Interviewer: The target is a DUF3782 domain-containing protein from a Magnetococcales bacterium: MEIDLLVVNTEVVVLVEVKSRLTEDDVREHLTRLAEFKDFFREYADKRIMGAVAGIVIGESVERFAVNEGLFVMVQSGESMQFANDPEFQPRVW

The starting antibody Fv, numbered sequentially along its heavy (H:) and light (L:) chains, is: VH: EVQLLESGGGLVQPGGSLRLSCAASGFTVSDNEMNWVRQAPGKGLEWVSSISWSRGRTYYADSVKGRFTISRDNSKNTLYLQMNSLRAEDTAVYYCAGGVQNLLREVWGQGTTVTVSS VL: DIQMTQSPSSLSASVGDRVTITCRSSQRILFGLNWYQQKPGKAPKLLIFVAVMLDSGVPSRFRGSGSETDFTLTISGLQPEDSATYYCQQDISYPLTFGGGTKVEIK

Predicted complex (target, then binder):
């Protein structure tokens, strides 16, 4: 299992899938990785697992799909990455 | 309803000891990372110690390492902080804090006051 | 250890103002930053986690932004109940460390 970016703190691991143009298939594949993550990386067994997708180009329907599946959605905005999720968003925990 | 309730604070002389307790209700202490955070009068927040949720690993600020011990009693759903060799600079309100596993929510107690004074 | 440098240490603003508080980490922490609100005599309350996400029940006038080393908390349309001290905190590695705090007062 390969993961583009792993964000880790003392309590949580966030698996991030990064694409130039994010598709619904990319999101579905990432959901599969999230479901399998603890089986492959036992050192994170005591952490809560969350997911994010990131892209330069993300269609509105793909963004909505990812948000509805409980993923953070990250977009590039000039100098850095920003979340596109509304402030009230509650992430899914795998 | 999720609650944390600290107790065990008080006035103690330098070199003395106290044990703080943090009783949890509405969630399980062993399912959450638990923390002690203190605040000296008129000062900011300072992390003191953590105990991890699944394996019970313990971590300490350098200022308290070797003098303080964090522990939990799962049968009582209670977190403890044993404080030995107390110093004037340990004077603070001590908060316990922990997360709810499913939501990354953080619950804080109201704090218990420790005063170290000769 | 990761030091958190918070500014300003205090500010005074009017109801309805837009207020910005900054927090800079001494090392790259990406999104490992929380924001807390503390009113006098009360325990801290989590506002923002993962640098940008509102905790449940937090008003939408609060916004977290930034990543890596430079982070901001913005209050758009300051309200009287927002008078408090605000702390940033990194949780990527032990020791967990807080910023020095920003006291927000209403004029």
């Amino acid at each position: 299992m390969e993961i583009d970016l792993l964000v880790v703190n003392t309590e949580v691991v966030v698996l991030v899938e990064v694409k130039s143009r994010l598709t619904e298939d990319d999101v579905r594949e990432h959901l599969t990785r999230l479901a399998e993550f603890k089986d492959f990386f036992r050192e994170y067994a005591d952490k809560r697992i969350m997911g994010a997708v990131a892209g330069i180009v993300i269609g509105e329907s793909v963004e909505r799909f990812a948000v509805n599946e409980g993923l953070f959605v990250m977009v590039q905005s000039g100098e850095s990455m920003q979340f596109a999720n509304d402030p009230e968003f509650q992430p899914r925990v795998w | 309803e999720v609650q944390l309730l600290e107790s065990g604070g008080g006035l103690v002389q330098p070199g003395g000891s106290l044990r703080l307790s943090c009783a949890a209700s509405g969630f399980t202490v062993s399912d959450n990372e638990m923390n002690w955070v203190r605040q000296a009068p008129g000062k900011g927040l300072e992390w003191v110690s953590s105990i991890s949720w699944s394996r019970g690993r313990t971590y300490y600020a350098d200022s308290v390492k070797g003098r303080f011990t964090i522990s939990r009693d799962n049968s009582k759903n209670t977190l403890y902080l044993q404080m030995n060799s107390l110093r004037a600079e340990d004077t603070a309100v001590y908060y316990c804090a922990g997360g709810v596993q499913n939501l990354l929510r953080e619950v804080w107690g109201q704090g218990t006051t420790v005063t170290v004074s000769s | 250890d990761i030091q958190m440098t918070q500014s300003p240490s205090s500010l005074s603003a009017s109801v309805g103002d837009r207020v910005t508080i900054t927090c800079r980490s001494s090392q790259r922490i990406l999104f490992g930053l929380n924001w807390y609100q503390q009113k006098p005599g009360k325990a801290p309350k989590l506002l923002i986690f993962v640098a940008v996400m509102l905790d449940s029940g937090v008003p939408s006038r609060f916004r977290g932004s930034g990543s890596e080393t430079d982070f901001t908390l913005t209050i758009s349309g300051l309200q009287p109940e927002d008078s408090a001290t605000y702390y940033c905190q990194q949780d990527i590695s032990y020791p967990l460390t807080f910023g020095g705090g920003t006291k927000v007062e209403i004029k």

Designer: Every structure and binding outcome here comes from prediction rather than measurement.

Interviewer: True or false: the variant with H:D31L, H:S54A, L:L54Q and L:L96F binds less tightly than the starting design.

Designer: True, it is predicted to bind less tightly. No reliable pose emerges. Alanine cannot make the hydrogen bond from H:Ser54 to target Asp46, which may contribute, but any of the four mutations could be responsible.

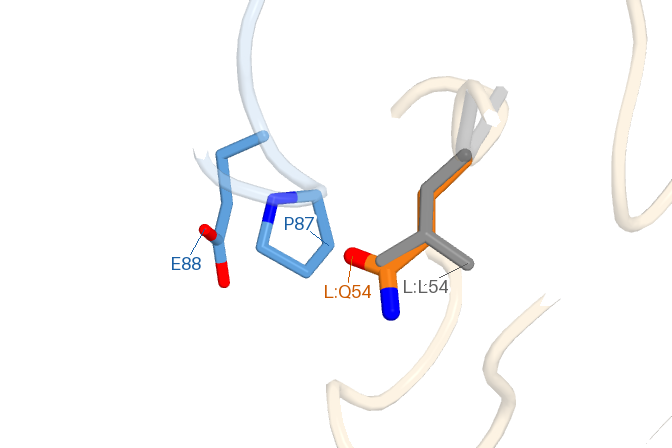
L:L54Q is overlaid on the earlier pose near target Pro87 and Glu88, with the old side chain gray, the new one orange and target residues blue. Only one of the repeated predictions is pictured each time, with dashes for its possible hydrogen bonds; some don't hold up in repeat predictions, and the text doesn't count them.

Interviewer: Would swapping the running best for the H:W53F, L:L54S variant improve binding?

Designer: No, it's predicted to be a lateral change, so the starting design stays. H:Trp53 hydrogen-bonds to the target's Asp46 backbone and rests against Lys47, whereas phenylalanine lies against target Glu11 and Arg48, apparently an even trade. L:Ser54 only grazes the target.

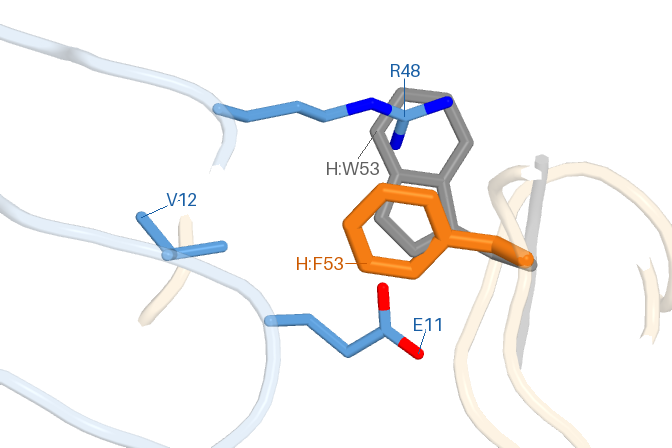
H:W53F is shown near target Glu11, Val12 and Arg48, with the old binder overlaid on the new pose.

Interviewer: Is H:E33K with L:L54I a neutral change?

Designer: Yes, it is modelled as neutral and isn't kept. Lysine removes a negative charge beside target Glu11 and hydrogen-bonds to target Thr10, while L:Ile54 makes no lasting contact. The contacts don't explain why that brings no gain.

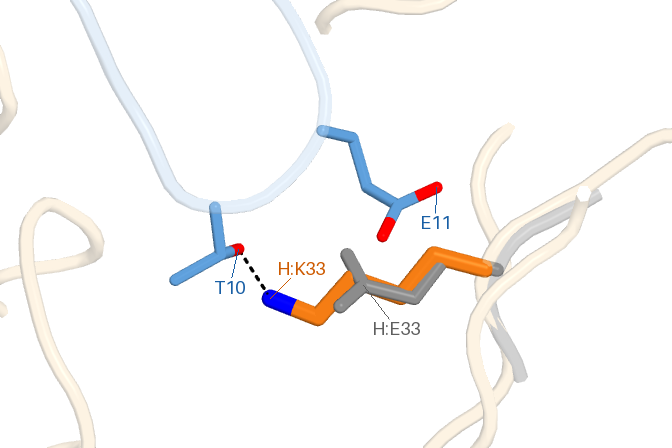
H:E33K is shown near target Thr10 and Glu11, with the old binder overlaid on the new pose.

Interviewer: Could H:W53R with L:V52Q weaken the interaction?

Designer: Unlikely; it is predicted to strengthen it greatly, and this becomes the running best. In CDR-H2, H:Arg53 hydrogen-bonds to the target's Ala45 backbone and lies against Asp46 and Arg48. The acidic neighbor may offset repulsion between the arginines. In CDR-L2, L:Gln52 reaches target Phe83, where valine had no stable contact, and L:Leu30 and L:Phe31 gain hydrophobic contacts. Either mutation could drive the gain.

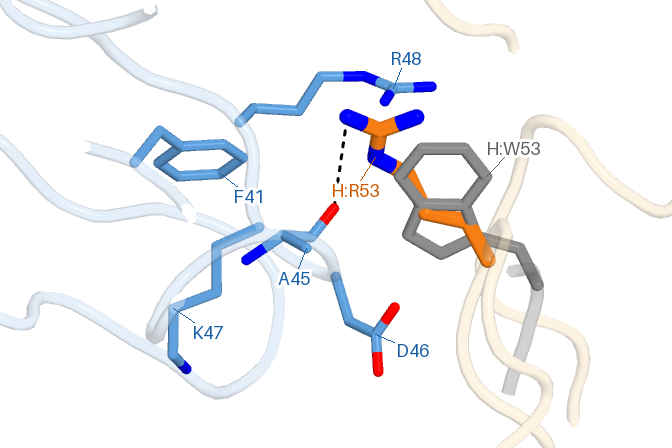
H:W53R is shown with target Ala45, Asp46, Lys47 and Arg48.

Interviewer: True or false: adding H:E33I and L:D91M loosens binding.

Designer: False; predicted binding is roughly equal, and the running best stands. H:Ile33 sheds both the repulsion with target Glu11 and a hydrogen bond to target Thr10. L:Met91 loses aspartate's hydrogen bond to target Asn9 but keeps the backbone bond to Thr10. H:Arg53 trades its target Ala45 and Asp46 contacts for a salt bridge to Glu11, so gains and losses may cancel.

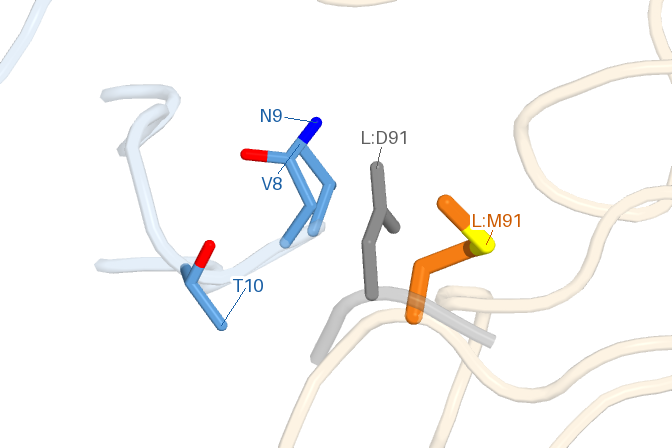
L:D91M is shown with target Val8, Asn9 and Thr10.

Interviewer: Would switching to H:D31E, H:E33S, L:F31L and L:F49L improve our hit?

Designer: No, it's a large predicted setback, with no dependable pose. In the running best, L:Phe31 sits against target Met81 and Phe83, and framework residue L:Phe49 against target Pro91. Smaller leucines may cover these nonpolar surfaces poorly, though the heavy-chain mutations could also matter.

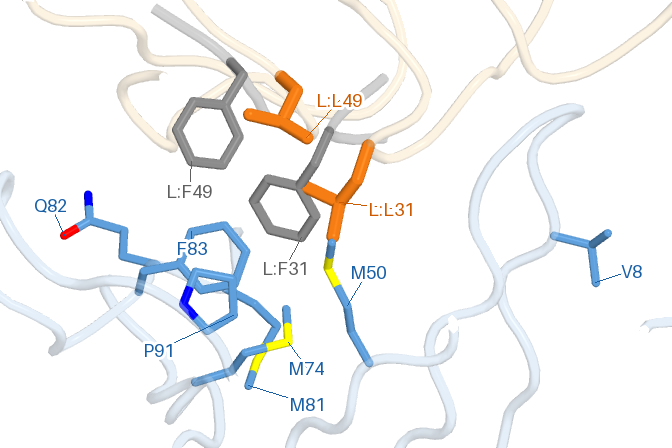
L:F31L and L:F49L are shown with target Met81, Phe83 and Pro91.

Interviewer: Is the combination of H:L103F, L:I29V, L:D91M and L:I92V neutral?

Designer: No, it's predicted to be beneficial and becomes the running best. In CDR-H3, H:Leu103 had no stable contact, but in the shifted pose H:Phe103 lies against target Arg48, Met50 and Val93, and its backbone bonds to Asn9. The broad ring plausibly suits that patch, although its effect isn't isolated. L:Met91 keeps the backbone bond to target Thr10, L:Val92 still meets target Val8, and L:Val29 has no steady partner. H:Arg53 again switches to target Glu11.

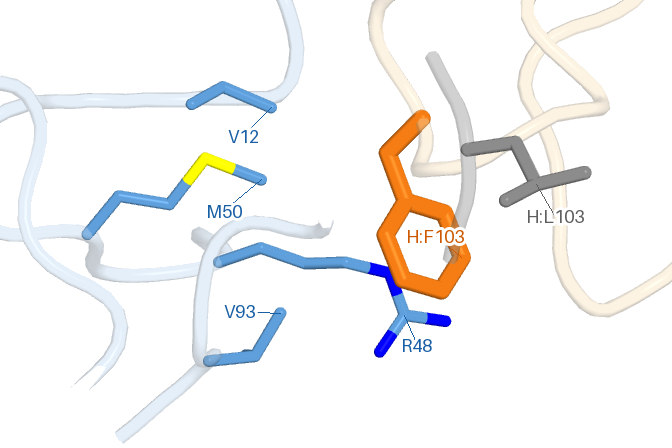
H:L103F is shown near target Arg48, Met50 and Val93, with the old binder overlaid on the new pose.

Interviewer: Could H:S54K, H:R55S, H:L104F and L:G32L weaken the interaction?

Designer: Yes, they are expected to weaken it sharply, and the variant cannot be placed with confidence. H:Leu104 nestles against target Val12, Met50 and Phe72, while L:Gly32 skims target Val8. Larger side chains may crowd those spots. The two CDR-H2 residues being replaced only brush target Asp46.

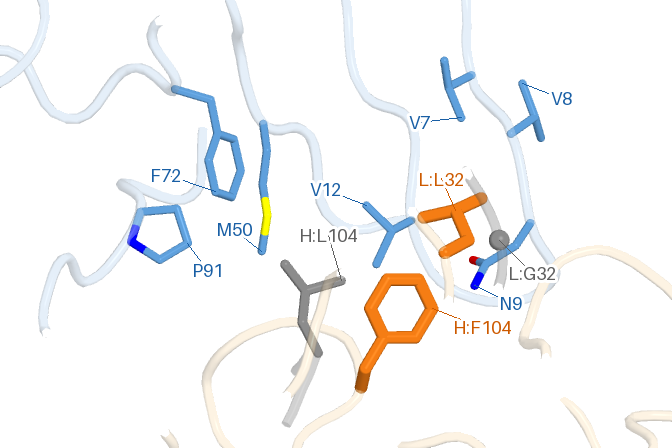
H:L104F and L:G32L are shown with target Val8, Val12, Met50 and Phe72.

Interviewer: True or false: the H:N102D, L:L30I, L:F31Y, L:S56Y variant binds less tightly than the running best.

Designer: True, far less tightly in the prediction, and the pose shifts. H:Asp102 loses asparagine's hydrogen bond to target Gln90. L:Tyr31 keeps target Leu6 but loses Met74 and Phe83, perhaps because its hydroxyl suits that greasy patch poorly. L:Tyr56 trades a bond to target Glu88 for one to the Asn85 backbone, and L:Ile30 stays peripheral. H:Phe103 and H:Arg105 also lose hydrogen bonds.

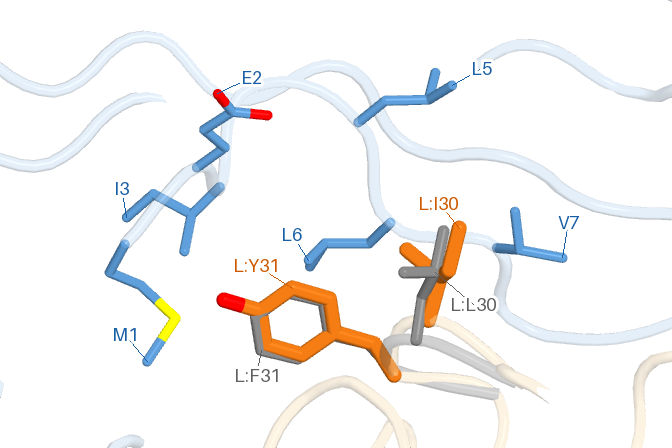
L:F31Y and L:L30I are shown near target Leu5, Leu6 and Val7, with the old binder overlaid on the new pose.

Interviewer: Would adopting H:D31E, H:E33A, H:V100G and L:L30G improve binding?

Designer: Yes, it's a predicted improvement and the new running best. In CDR-H1, H:Glu31 keeps its backbone bond to target Arg48 and adds a salt bridge, presumably through its longer reach. H:Ala33 gives up a bond to target Thr10 but removes the like charge beside Glu11, though earlier variants removed that charge without benefit. Neither glycine makes much contact, but L:Phe31 gains a backbone bond to target Val7. The credit can't be divided.

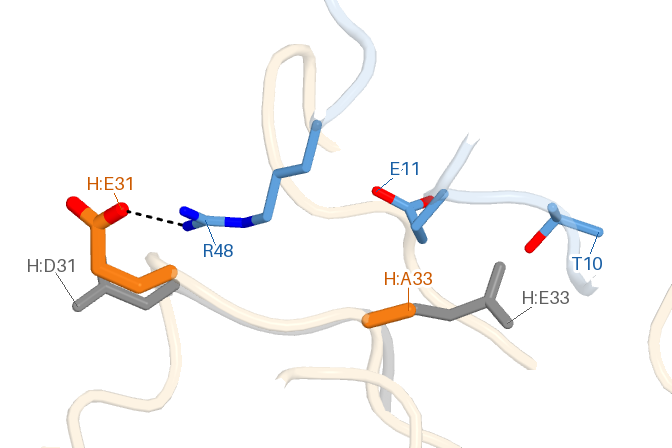
H:E33A and H:D31E are shown with target Thr10, Glu11 and Arg48.

Interviewer: Are H:A33T, H:F103L, L:Q52Y and L:D55E together neutral for binding?

Designer: No, they are computed to be highly detrimental. H:Leu103 touches target Val12 but no longer reaches Val93. L:Tyr52 loses glutamine's hydrogen bond to the target's Phe83 backbone, and H:Glu31 loses its backbone bond to target Arg48. A new bond from H:Thr33 to target Glu11 apparently cannot compensate, and L:Glu55 hardly engages.

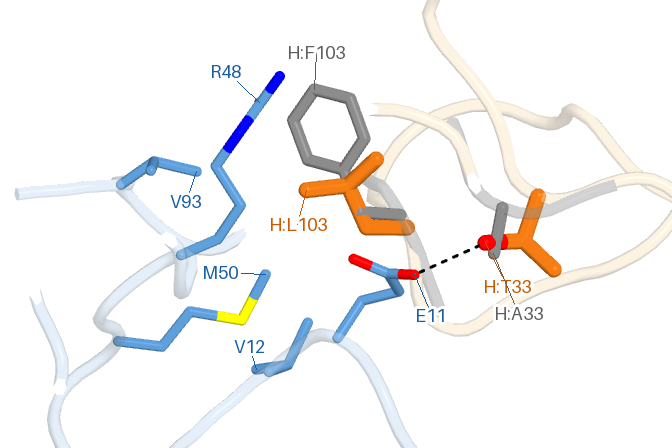
H:F103L and H:A33T are shown with target Glu11, Val12, Arg48, Met50 and Val93.

Interviewer: Could H:F103L, L:V29G, L:Q52T and L:Y94L weaken the interaction?

Designer: Yes, weaker binding is predicted. H:Leu103 again misses target Val93, and L:Leu94 loses both the hydrogen bond and the packing that tyrosine offers target Thr10. L:Thr52 preserves the bond to the target's Phe83 backbone, which might help explain the milder loss than in the previous variant. L:Gly29 remains at the margin.

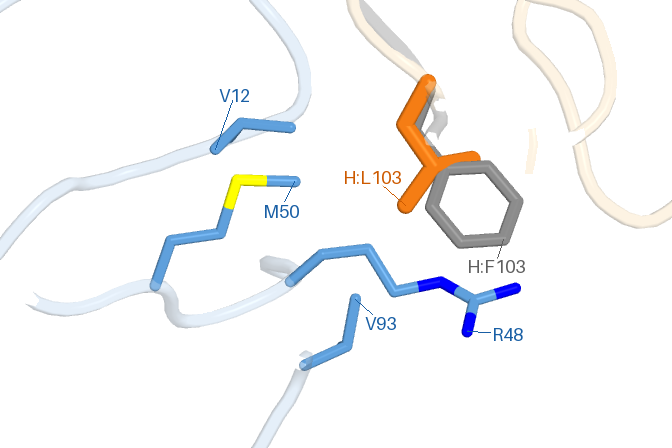
H:F103L is shown with target Val12, Arg48, Met50 and Val93.

Interviewer: True or false: H:S52M, H:R105I, L:F31I and L:Y94W make binding less tight.

Designer: True, predicted binding is much weaker, with no trustworthy pose. Isoleucine cannot reproduce the hydrogen bonds from H:Arg105 to the target backbone at Pro87 and Phe89. The variant also removes the L:Phe31 ring from target Leu6, Met74 and Phe83, and replaces L:Tyr94 beside target Thr10. Any of these could matter.

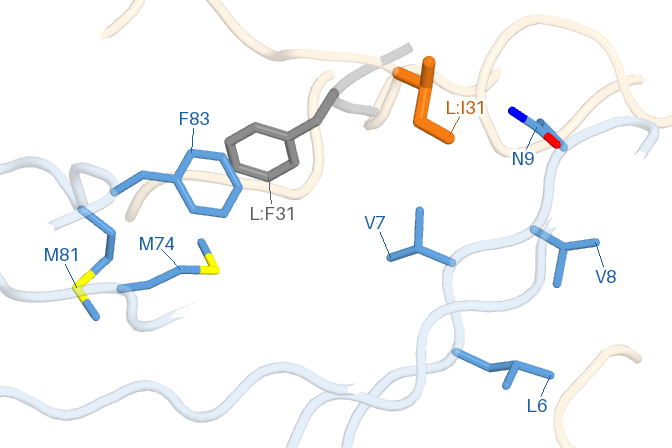
L:F31I is shown with target Leu6, Val7, Met74 and Phe83.

Interviewer: Would the H:S54I, L:G32E, L:M53I, L:D55N variant improve on the running best?

Designer: No, a major setback is predicted, and its placement is uncertain. Flexible L:Met53 fits against target Phe72, Phe83 and Asn85, where branched isoleucine may not. L:Glu32 would also bring bulk and charge next to target Val7 and Val8. Both explanations are inferred from the running best's pose.

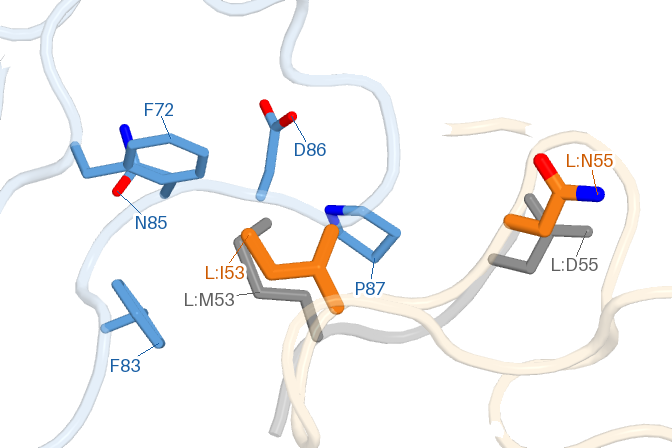
L:M53I and L:D55N are shown with target Phe72, Phe83, Asn85 and Pro87.

Interviewer: Is combining H:N102I, L:L54E, L:M91S and L:V92N a neutral change?

Designer: No, it's modelled as strongly detrimental, and no convincing pose forms. L:Leu54, L:Met91 and L:Val92 rest against target Pro87, Asn9 and Val7, respectively, so polar replacements may sacrifice packing. Replacing H:Asn102 could also disturb its contact with target Pro91.

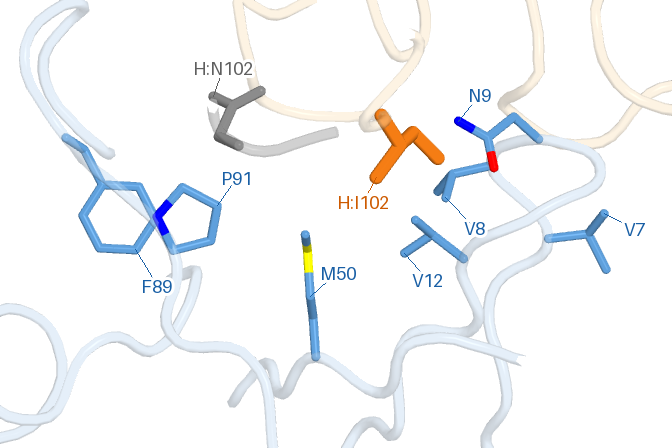
H:N102I is overlaid on the earlier pose near target Met50, Phe89 and Pro91.

Interviewer: Which design comes out best overall?

Designer: The one carrying H:D31E, H:E33A, H:W53R, H:V100G, H:L103F, L:I29V, L:L30G, L:V52Q, L:D91M and L:I92V. It is predicted to bind far better than the start, with a confidently modelled interface. Its sequence is: VH: EVQLLESGGGLVQPGGSLRLSCAASGFTVSENAMNWVRQAPGKGLEWVSSISRSRGRTYYADSVKGRFTISRDNSKNTLYLQMNSLRAEDTAVYYCAGGGQNFLREVWGQGTTVTVSS VL: DIQMTQSPSSLSASVGDRVTITCRSSQRVGFGLNWYQQKPGKAPKLLIFVAQMLDSGVPSRFRGSGSETDFTLTISGLQPEDSATYYCQQMVSYPLTFGGGTKVEIK

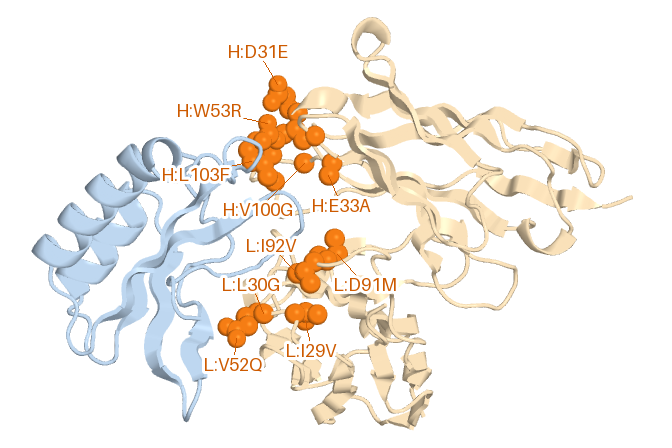
The whole final complex shows the target in pale blue and the binder in pale orange, with side chains that differ from the start as orange spheres.

Interviewer: What does this target want from a binder?

Designer: The predictions favor hydrophobic cover: H:Phe103 on target Met50 and Val93, H:Leu104 on target Val8, Val12, Met50 and Phe72, and L:Phe31 and L:Met53 around target Phe83. They favor complementary charges, pairing H:Glu31 with target Arg48, H:Arg53 with target Glu11, and H:Arg55 with target Asp46. They also favor hydrogen bonds from L:Gln52 and H:Arg105 to the target's backbone, and from L:Tyr94 and the L:Met91 backbone to target Thr10.

They disfavor variants that replace L:Phe31 or H:Ser54, shrink H:Phe103, enlarge L:Gly32, or make several light-chain packing residues polar. Those mutations all come in groups, so each individual warning remains an inference.